# Minibinder substitutions against a Thermaceae S24 family peptidase

The target is an S24 family peptidase from Thermaceae, possibly one domain of it.

Target sequence: MARYRIPVVDAGAGPPMWSEEAEYIVLHIPELRGKSERELFAVRVHGDSMEPTLKERDVVVFWTQGAVEPGRIVAVHVHWDGVVIKRLQRHGDTWYLYSDNPEHPPVPLHEADKVLGVAVNLVRKI

Starting binder, a 66-residue minibinder: SEELKKKLAKMPLQELLLSFVLLISDPDSPKEAIKAVYEEFKKKAEEKGDKEGVEFIEDRYEEFLQ

Backbone model:
Amino acid sequence: MARYRIPVVDAGAGPPMWSEEAEYIVLHIPELRGKSERELFAVRVHGDSMEPTLKERDVVVFWTQGAVEPGRIVAVHVHWDGVVIKRLQRHGDTWYLYSDNPEHPPVPLHEADKVLGVAVNLVRKI
Amino acid sequence: SEELKKKLAKMPLQELLLSFVLLISDPDSPKEAIKAVYEEFKKKAEEKGDKEGVEFIEDRYEEFLQ
């Protein structure tokens, strides 16, 4: 079973929220078979915007080569907000970033924002 | 490249780490940028005594070069 060493960053991290500490997880997960370790990163969830789908302290694994399609959970670098986790949707010619928690309204994806990867795995401690 | 080095020197370790991952996963990335990020991450990890970080970035950069 393939071993994956995956770097972890914090959601909402940007200056000053970026950590000065590096963190890594090691996974032995068959669901990642066929994906290169070099194309994976993980994001630790902070806050409740993706509840009930994702919870505080969940670690979500993203694949940089995943197809960017409506309905997918994505990691996005949002100018001023750092890396956030949202659900990508399309209305007409405009992409939107949805929170699965309806208390957080959707926002349009700006030209300056960058989709970094598509969620492919969830690591949750019980 | 002096401009790039100055920018990288200001970046926290977590930002450098993500930047490296994104750069090596994109076949169009300039190799000079990848090397610069690798060197700055390694420098900062060494300064912090982060042996795990040094091992990680060296392994990934060596793989990239092959």
């Amino acid at each position: 079973m393939a071993r994956y060493r995956i770097p972890v960053v914090d959601a909402g991290a940007g200056p000053p929220m970026w950590s000065e500490e590096a963190e890594y997880i090691v996974l032995h997960i068959p669901e990642l078979r066929g994906k290169s370790e070099r194309e994976l990163f993980a994001v630790r969830v902070h806050g409740d915007s993706m509840e009930p789908t994702l919870k505080e302290r969940d670690v979500v694994v993203f694949w940089t080569q995943g197809a960017v399609e409506p309905g997918r959970i994505v990691a996005v670098h949002v100018h001023w907000d750092g890396v956030v986790i949202k659900r990508l949707q399309r209305h007409g010619d405009t992409w939107y970033l949805y929170s699965d928690n309806p208390e957080h309204p959707p926002v349009p994806l700006h030209e300056a924002d960058k989709v970094l990867g598509v969620a492919v795995n969830l690591v949750r401690k019980i | 490249s002096e401009e790039l080095k100055k920018k990288l020197a200001k970046m926290p370790l977590q930002e450098l780490l993500l930047s490296f991952v994104l750069l090596i996963s994109d076949p169009d990335s300039p190799k000079e940028a990848i090397k610069a990020v690798y060197e700055e991450f390694k420098k900062k990890a060494e300064e912090k005594g982060d042996k795990e970080g040094v091992e990680f970035i060296e392994d990934r950069y060596e793989e990239f070069l092959q």

All structures and binding effects described here are inferred by computation, not observed in experiments.

## Step 1: E15D+D59E

The starting design is the first reference. Its Glu15 rests on target Trp18, and its Asp59 forms a salt bridge with target Arg5. Target binding for the E15D+D59E variant shows a large predicted loss relative to the reference. No reliable pose emerges. Both charges are conserved, so side-chain length may matter at one or both sites.

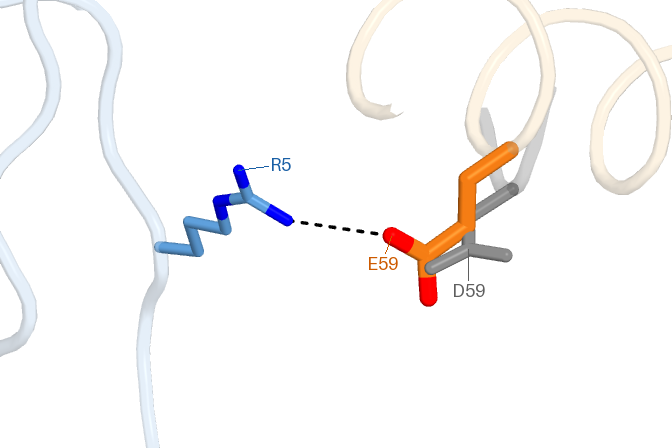
D59E beside target Arg5, with the old side chain gray, the new one orange and target residues blue. Throughout, dashed lines are the polar contacts of just the one model drawn; the description keeps to bonds found in a majority of the models.

## Step 2: P12K+F56W

Binder Pro12, in a loop, touches target Trp18, while Phe56 in helix 4 covers target Arg5, Pro7 and Tyr24. It seems that P12K+F56W is unfavorable to predicted binding. Lys12 also reaches target Ser19 and Glu20. Trp56 keeps the old contacts and hydrogen-bonds to the Arg5 backbone, but binder Arg60 loses its own bond there. The contacts do not clearly explain the loss.

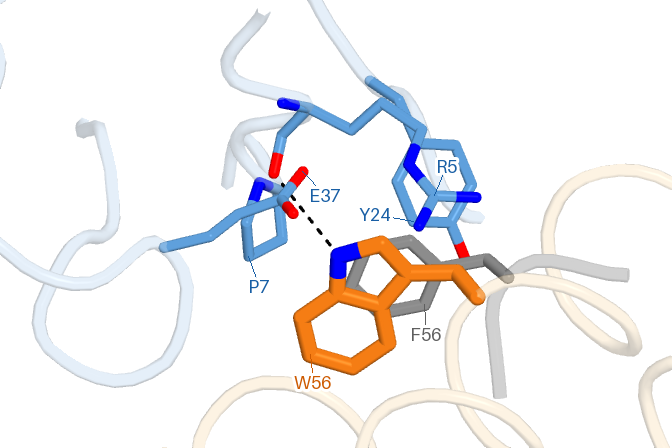
F56W with target Arg5, Pro7, Tyr24 and Glu37.

## Step 3: P12V+V21Y+I24D+F56E

Besides Pro12 and Phe56, this step changes two helix 2 residues: Val21, which grazes target Pro7, Arg38, Leu40 and Phe41, and Ile24, which lies against target Arg38. The predicted outcome is a large loss of binding, with no dependable pose. Crowding at position 21 and acids replacing two hydrophobic contacts are plausible causes.

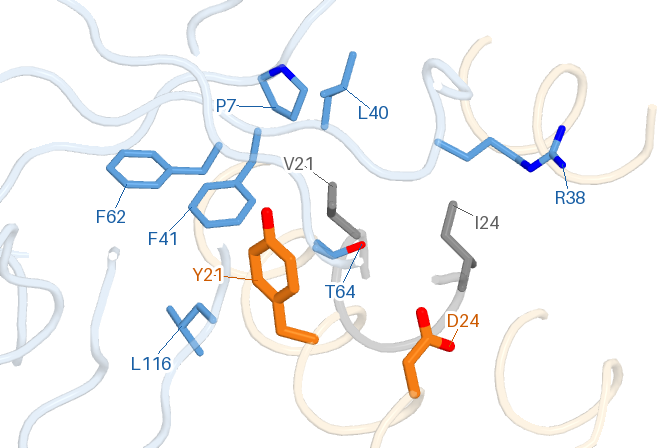
V21Y and I24D overlaid on the reference pose, near target Pro7, Arg38, Leu40 and Phe41.

## Step 4: Q14T+E63K

Binder Gln14 contacts target Val9, Trp18 and Ser19 and hydrogen-bonds to Asp10 and Ser19. Binder Glu63 sits near the like-charged target Glu37. The Q14T+E63K variant is predicted to perform worse than the reference. Thr14 retains only the Ser19 interactions, and Lys63 finds no lasting partner. Threonine is probably too short to stand in for glutamine.

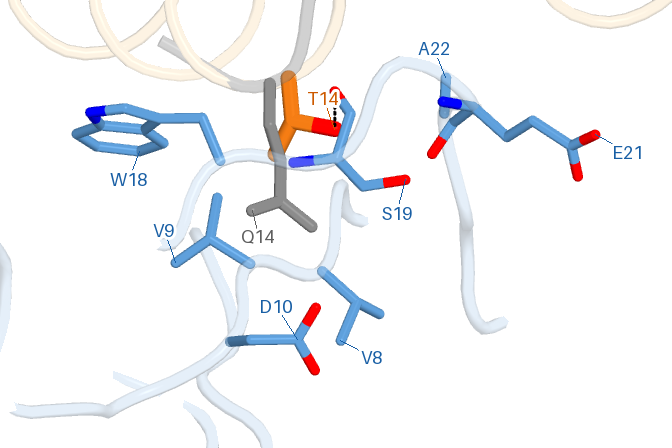
Q14T with target Val9, Asp10, Trp18 and Ser19.

## Step 5: I24L+K48R

Binder Ile24 contacts target Arg38, and Lys48 in helix 3 lies against target Glu20, bonding to its backbone. Against the reference, the I24L+K48R variant loses on predicted affinity. Arg48 adds salt bridges to target Glu20 and Glu21, but Leu24 leaves Arg38 and binder Leu13 leaves Glu20. The lost packing may outweigh the new charge pairs.

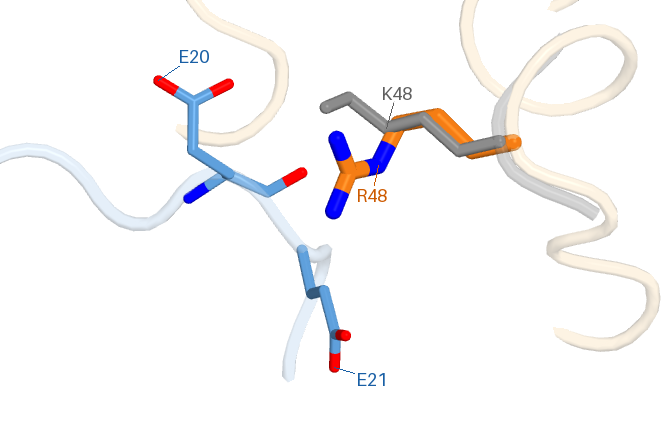
K48R with target Glu20 and Glu21.

## Step 6: K48H+R60Y

Binder Lys48 bonds to the target Glu20 backbone. Arg60 bonds to the target Arg5 backbone and pairs with Glu37, though it lies close to Arg5's positive charge. Predicted binding for K48H+R60Y falls far below the reference. The variant has no trustworthy pose. Removing two positive charges beside target glutamates could contribute, but their effects cannot be separated.

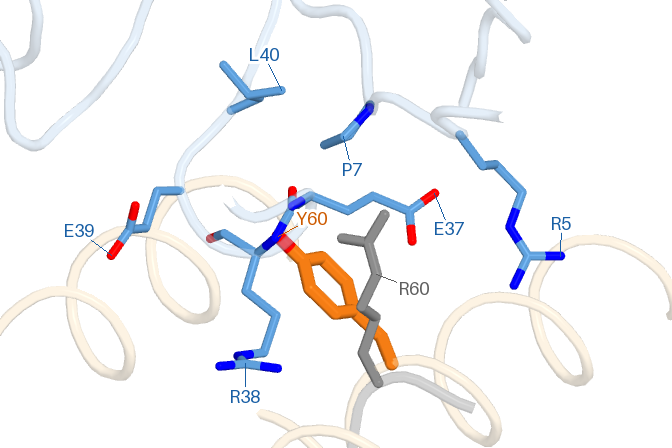
R60Y overlaid on the reference pose, near target Arg5, Glu37 and Arg38.

## Step 7: P12S+I24V+G53S+F56Y

Binder Pro12 touches target Trp18, Ile24 touches Arg38, Gly53 skims Tyr24, and Phe56 covers Arg5, Pro7 and Tyr24. These substitutions together appear inconsequential for predicted binding, and the reference stays. Ser12 bonds to the target Ser19 backbone, Ser53 bonds to Tyr24, and Tyr56 keeps the ring's contacts. Val24 only brushes Arg38, and binder Phe41 loses target Ala22, so gains and losses may cancel.

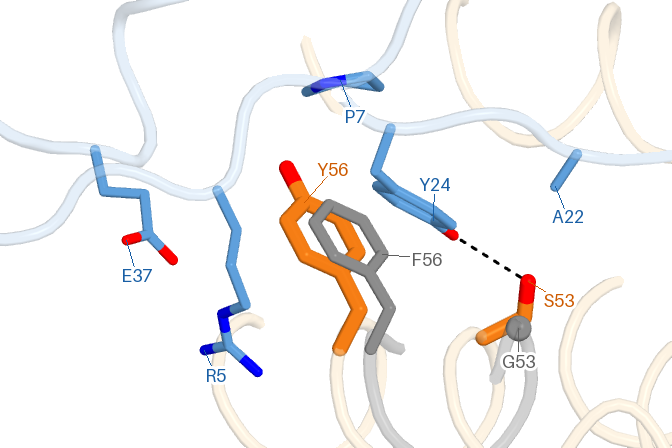
F56Y and G53S with target Arg5, Pro7, Ala22 and Tyr24.

## Step 8: Q14S+E15Y+F56Y+R60Y

Binder Gln14 and Glu15 both meet target Trp18, with Gln14 also reaching Val9, Asp10 and Ser19. Phe56 and Arg60 both meet target Arg5. The computed outcome is a loss of binding. Tyr15 and Tyr56 preserve their predecessors' contacts, and Tyr60 hydrogen-bonds to target Glu37. Ser14, like Thr14, keeps only Ser19, again suggesting that this position needs reach.

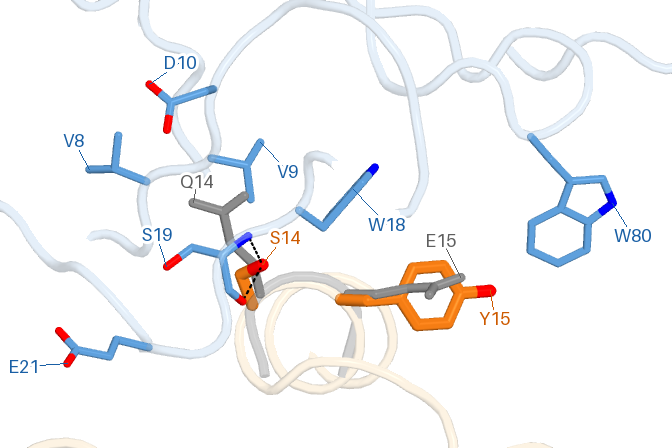
Q14S and E15Y with target Val9, Asp10, Trp18 and Ser19.

## Step 9: L13M+F64Y

Binder Leu13 lies against target Glu20 and Ala22, while Phe64 has no persistent target contact. The L13M+F64Y variant is predicted to perform better than the reference and replaces it. Met13 stays on Glu20 and makes a backbone-to-backbone hydrogen bond with target Ser19. Tyr64 grazes target Arg38, which binder Ile24 releases. Flexible methionine may let helix 2 settle against the target loop, though neither substitution is tested alone.

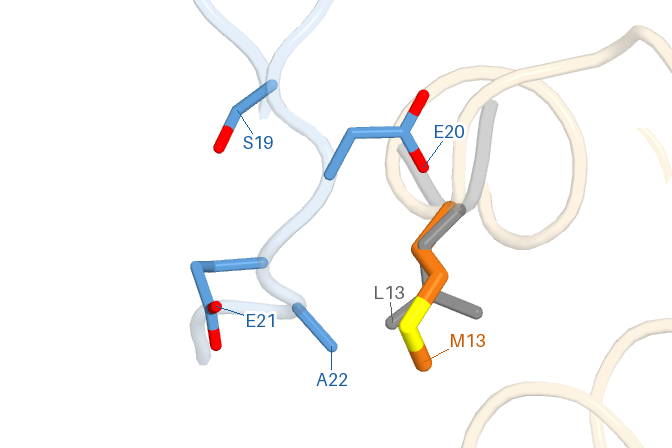
L13M with target Ser19, Glu20, Glu21 and Ala22.

## Step 10: F56Y+R60M

Binder Phe56 covers target Arg5, Pro7 and Tyr24. Arg60 now touches target Glu37 and Arg38, keeping its Glu37 salt bridge and Arg5 backbone bond. The F56Y+R60M variant wins on predicted affinity and becomes the reference. Tyr56 holds the same contacts, Met60 keeps the packing without the polar bonds, and binder Ile24 regains Arg38. A neutral, flexible chain may suit a site flanked by two target arginines, although Tyr56 could share the credit.

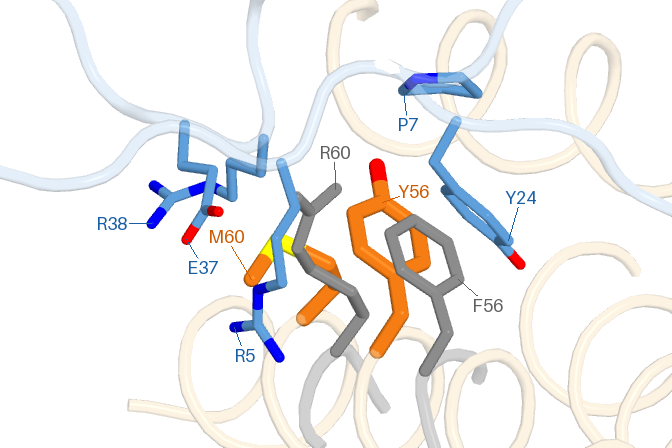
F56Y and R60M with target Arg5, Pro7, Tyr24, Glu37 and Arg38.

## Step 11: F41L+E52I+G53I+Y56Q

Binder Phe41 touches target Ala22. Glu52, Gly53 and Tyr56 surround target Tyr24, with Tyr56 extending to Arg5 and Pro7. Modelled binding for this variant shows a large loss relative to the reference. No credible pose is found. Losing two aromatic rings while adding bulk at position 53 probably spoils the fit around Tyr24.

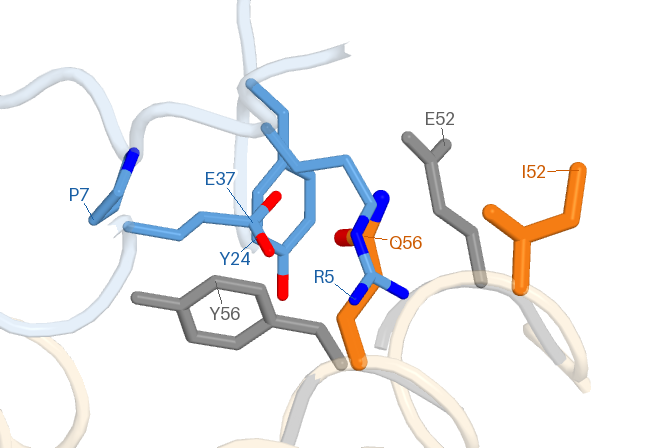
Y56Q and E52I overlaid on the reference pose, near target Arg5, Pro7 and Tyr24.

## Step 12: P12W+F41M

Binder Pro12 now touches target Trp18 and Glu20, and binder Phe41 rests on Ala22. It seems that P12W+F41M is unfavorable to predicted binding. Trp12 trades Trp18 for target Pro15 and Pro16, and Met41 makes no stable contact. Binder Gln14 gains Asp10 contacts but loses its bonds to the Val8 and Ser19 backbones, suggesting that its seating is disturbed.

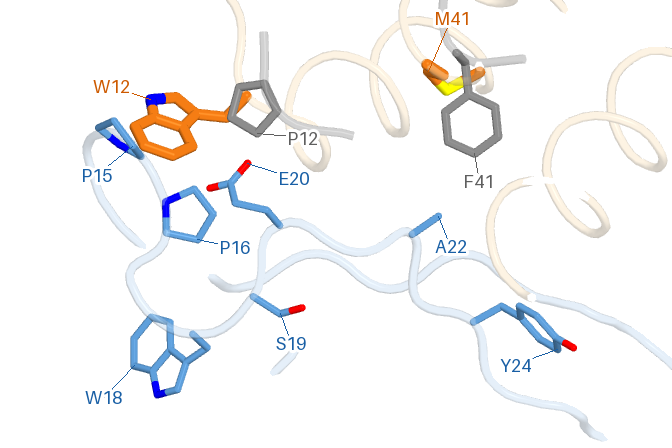
P12W and F41M with target Pro15, Pro16, Trp18, Glu20 and Ala22.

## Step 13: Q14E+E15D+V21Q+I24T

All four positions lie in binder helix 2. Gln14 bonds to target Val8, Asp10 and Ser19, Glu15 touches Trp18, Val21 contacts target Phe41, and Ile24 contacts Arg38. The predicted outcome is a large loss of binding, without a reliable pose. Glu14 would lack the amide's hydrogen-bond donor and put a negative charge near Asp10, while Gln21 and Thr24 would make hydrophobic contacts more polar.

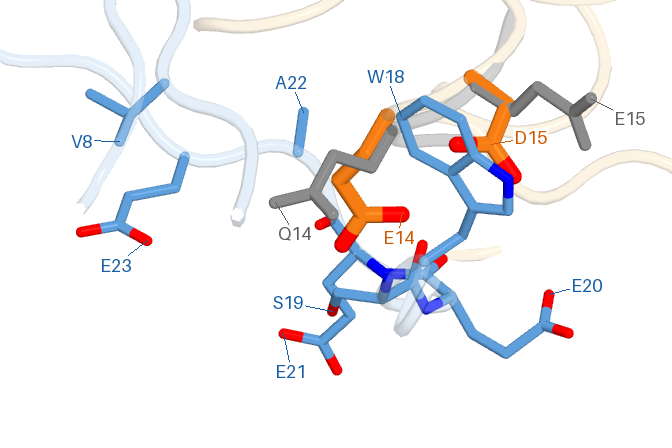
Q14E and E15D overlaid on the reference pose, near target Val8, Trp18, Ser19 and Glu20.

## Step 14: I24V+K43R+K44R+G53S

Binder Ile24 touches target Arg38 and Gly53 skims Tyr24, while Lys43 and Lys44 have no consistent target partners. This variant is predicted to perform better than the reference and takes its place. Val24 keeps Arg38, Ser53 packs against and hydrogen-bonds to Tyr24, and Arg43 stays unengaged. Arg44 forms a salt bridge with target Glu20, and binder Lys48 gains one with Glu21. Since I24V and G53S belonged to a neutral set in step 7, these charge pairs may contribute, although the background differs.

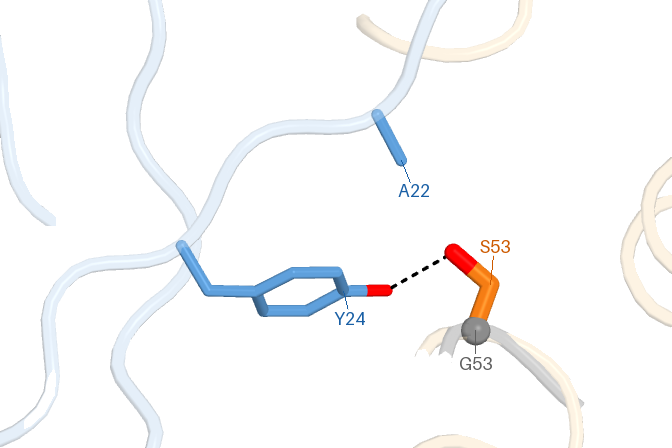
G53S with target Ala22 and Tyr24.

## Step 15: E15L+Y56D+M60D+Y64A

Binder Glu15 touches target Trp18, Tyr56 covers Arg5, Pro7 and Tyr24, Met60 lies against Glu37 and Arg38, and Tyr64 grazes Arg38. Against the reference, this variant loses heavily on predicted affinity. The binder adopts a different pose, with Leu15 on target Pro7 and Pro16, Asp60 paired with target Lys114, and Asp56 and Ala64 unengaged. Stripping helix 4 of its large side chains probably removes an anchor.

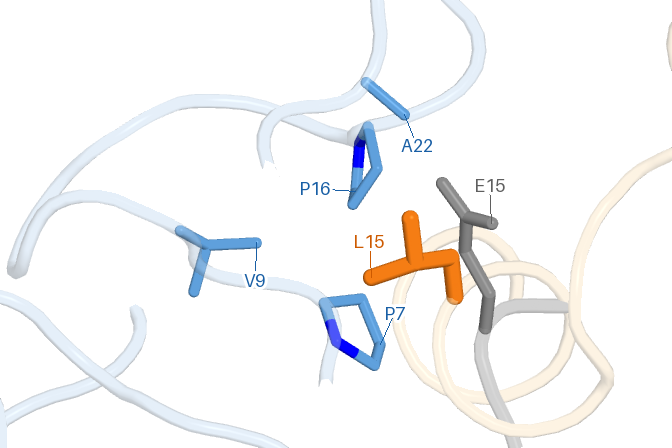
E15L with the reference binder overlaid on the variant's pose, near target Pro7, Val9, Pro16 and Ala22.

## Step 16: E15D+S25T+F41L+M60Q

Binder Glu15 touches target Trp18, Ser25 hydrogen-bonds to Thr64 and Gln65, Phe41 rests on Ala22, and Met60 meets Glu37 and Arg38. Predicted binding for this variant is a loss relative to the reference. Asp15 and Leu41 lose their target contacts. Thr25 shifts toward Arg38 and Glu39 and gives up Thr64, and Gln60 bonds to Glu37. Binder Gln14 also loses its Val8 bond, so several small losses may add up.

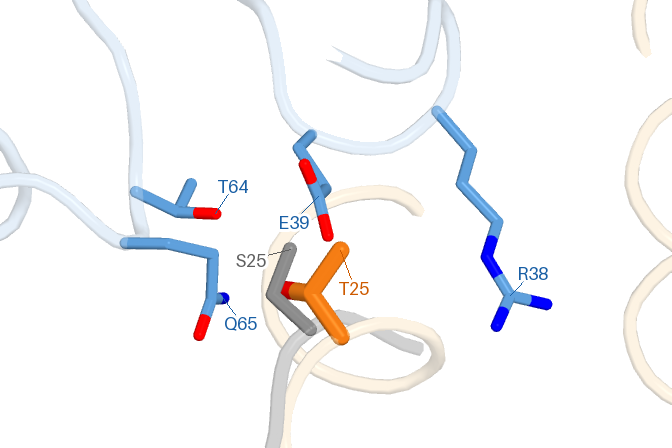
S25T with target Arg38, Glu39, Thr64 and Gln65.

## Final design

The best design overall is the step 14 variant, carrying L13M+I24V+K43R+K44R+G53S+F56Y+R60M+F64Y. Its interface is modelled with confidence, and it is predicted to bind far better than the start.

Final sequence: SEELKKKLAKMPMQELLLSFVLLVSDPDSPKEAIKAVYEEFKRRAEEKGDKESVEYIEDMYEEYLQ

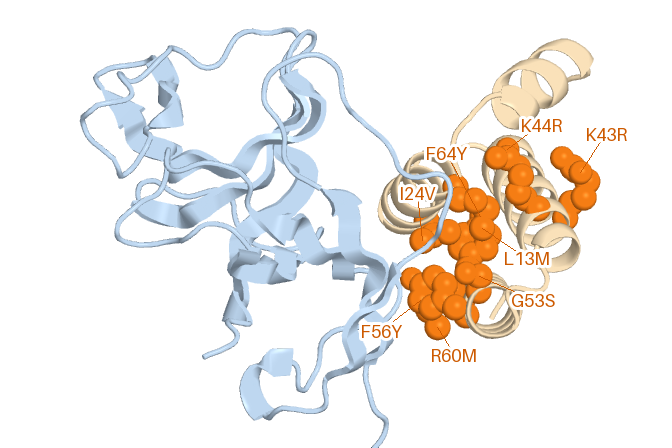
The final complex, with the target pale blue, the binder pale orange and side chains that differ from the start as orange spheres.

## What the target wants from a binder

In binder helix 2, the predictions favor glutamine at position 14, long enough to reach target Val9 and Trp18 while bonding to Val8, Asp10 and Ser19. Met13 and Glu15 flank it. Leu17, Leu18, Val21, Leu22 and Val24 form a hydrophobic face against target Pro7, Phe41, Leu116 and Arg38, and Ser25 bonds to Thr64.

In helices 3 and 4, they favor Phe41 against target Ala22 and positive side chains at 44 and 48 facing Glu20 and Glu21. Serine at 53 and phenylalanine or tyrosine at 56 suit target Tyr24, Asp59 pairs with Arg5, and methionine at 60 fits against Glu37 and Arg38.

The predictions disfavor variants with a short or acidic residue at 14, aspartate at 15, polar residues at 21 and 24, or no aromatic ring at 41 or 56. Every step combines substitutions, so each single-position preference remains an inference.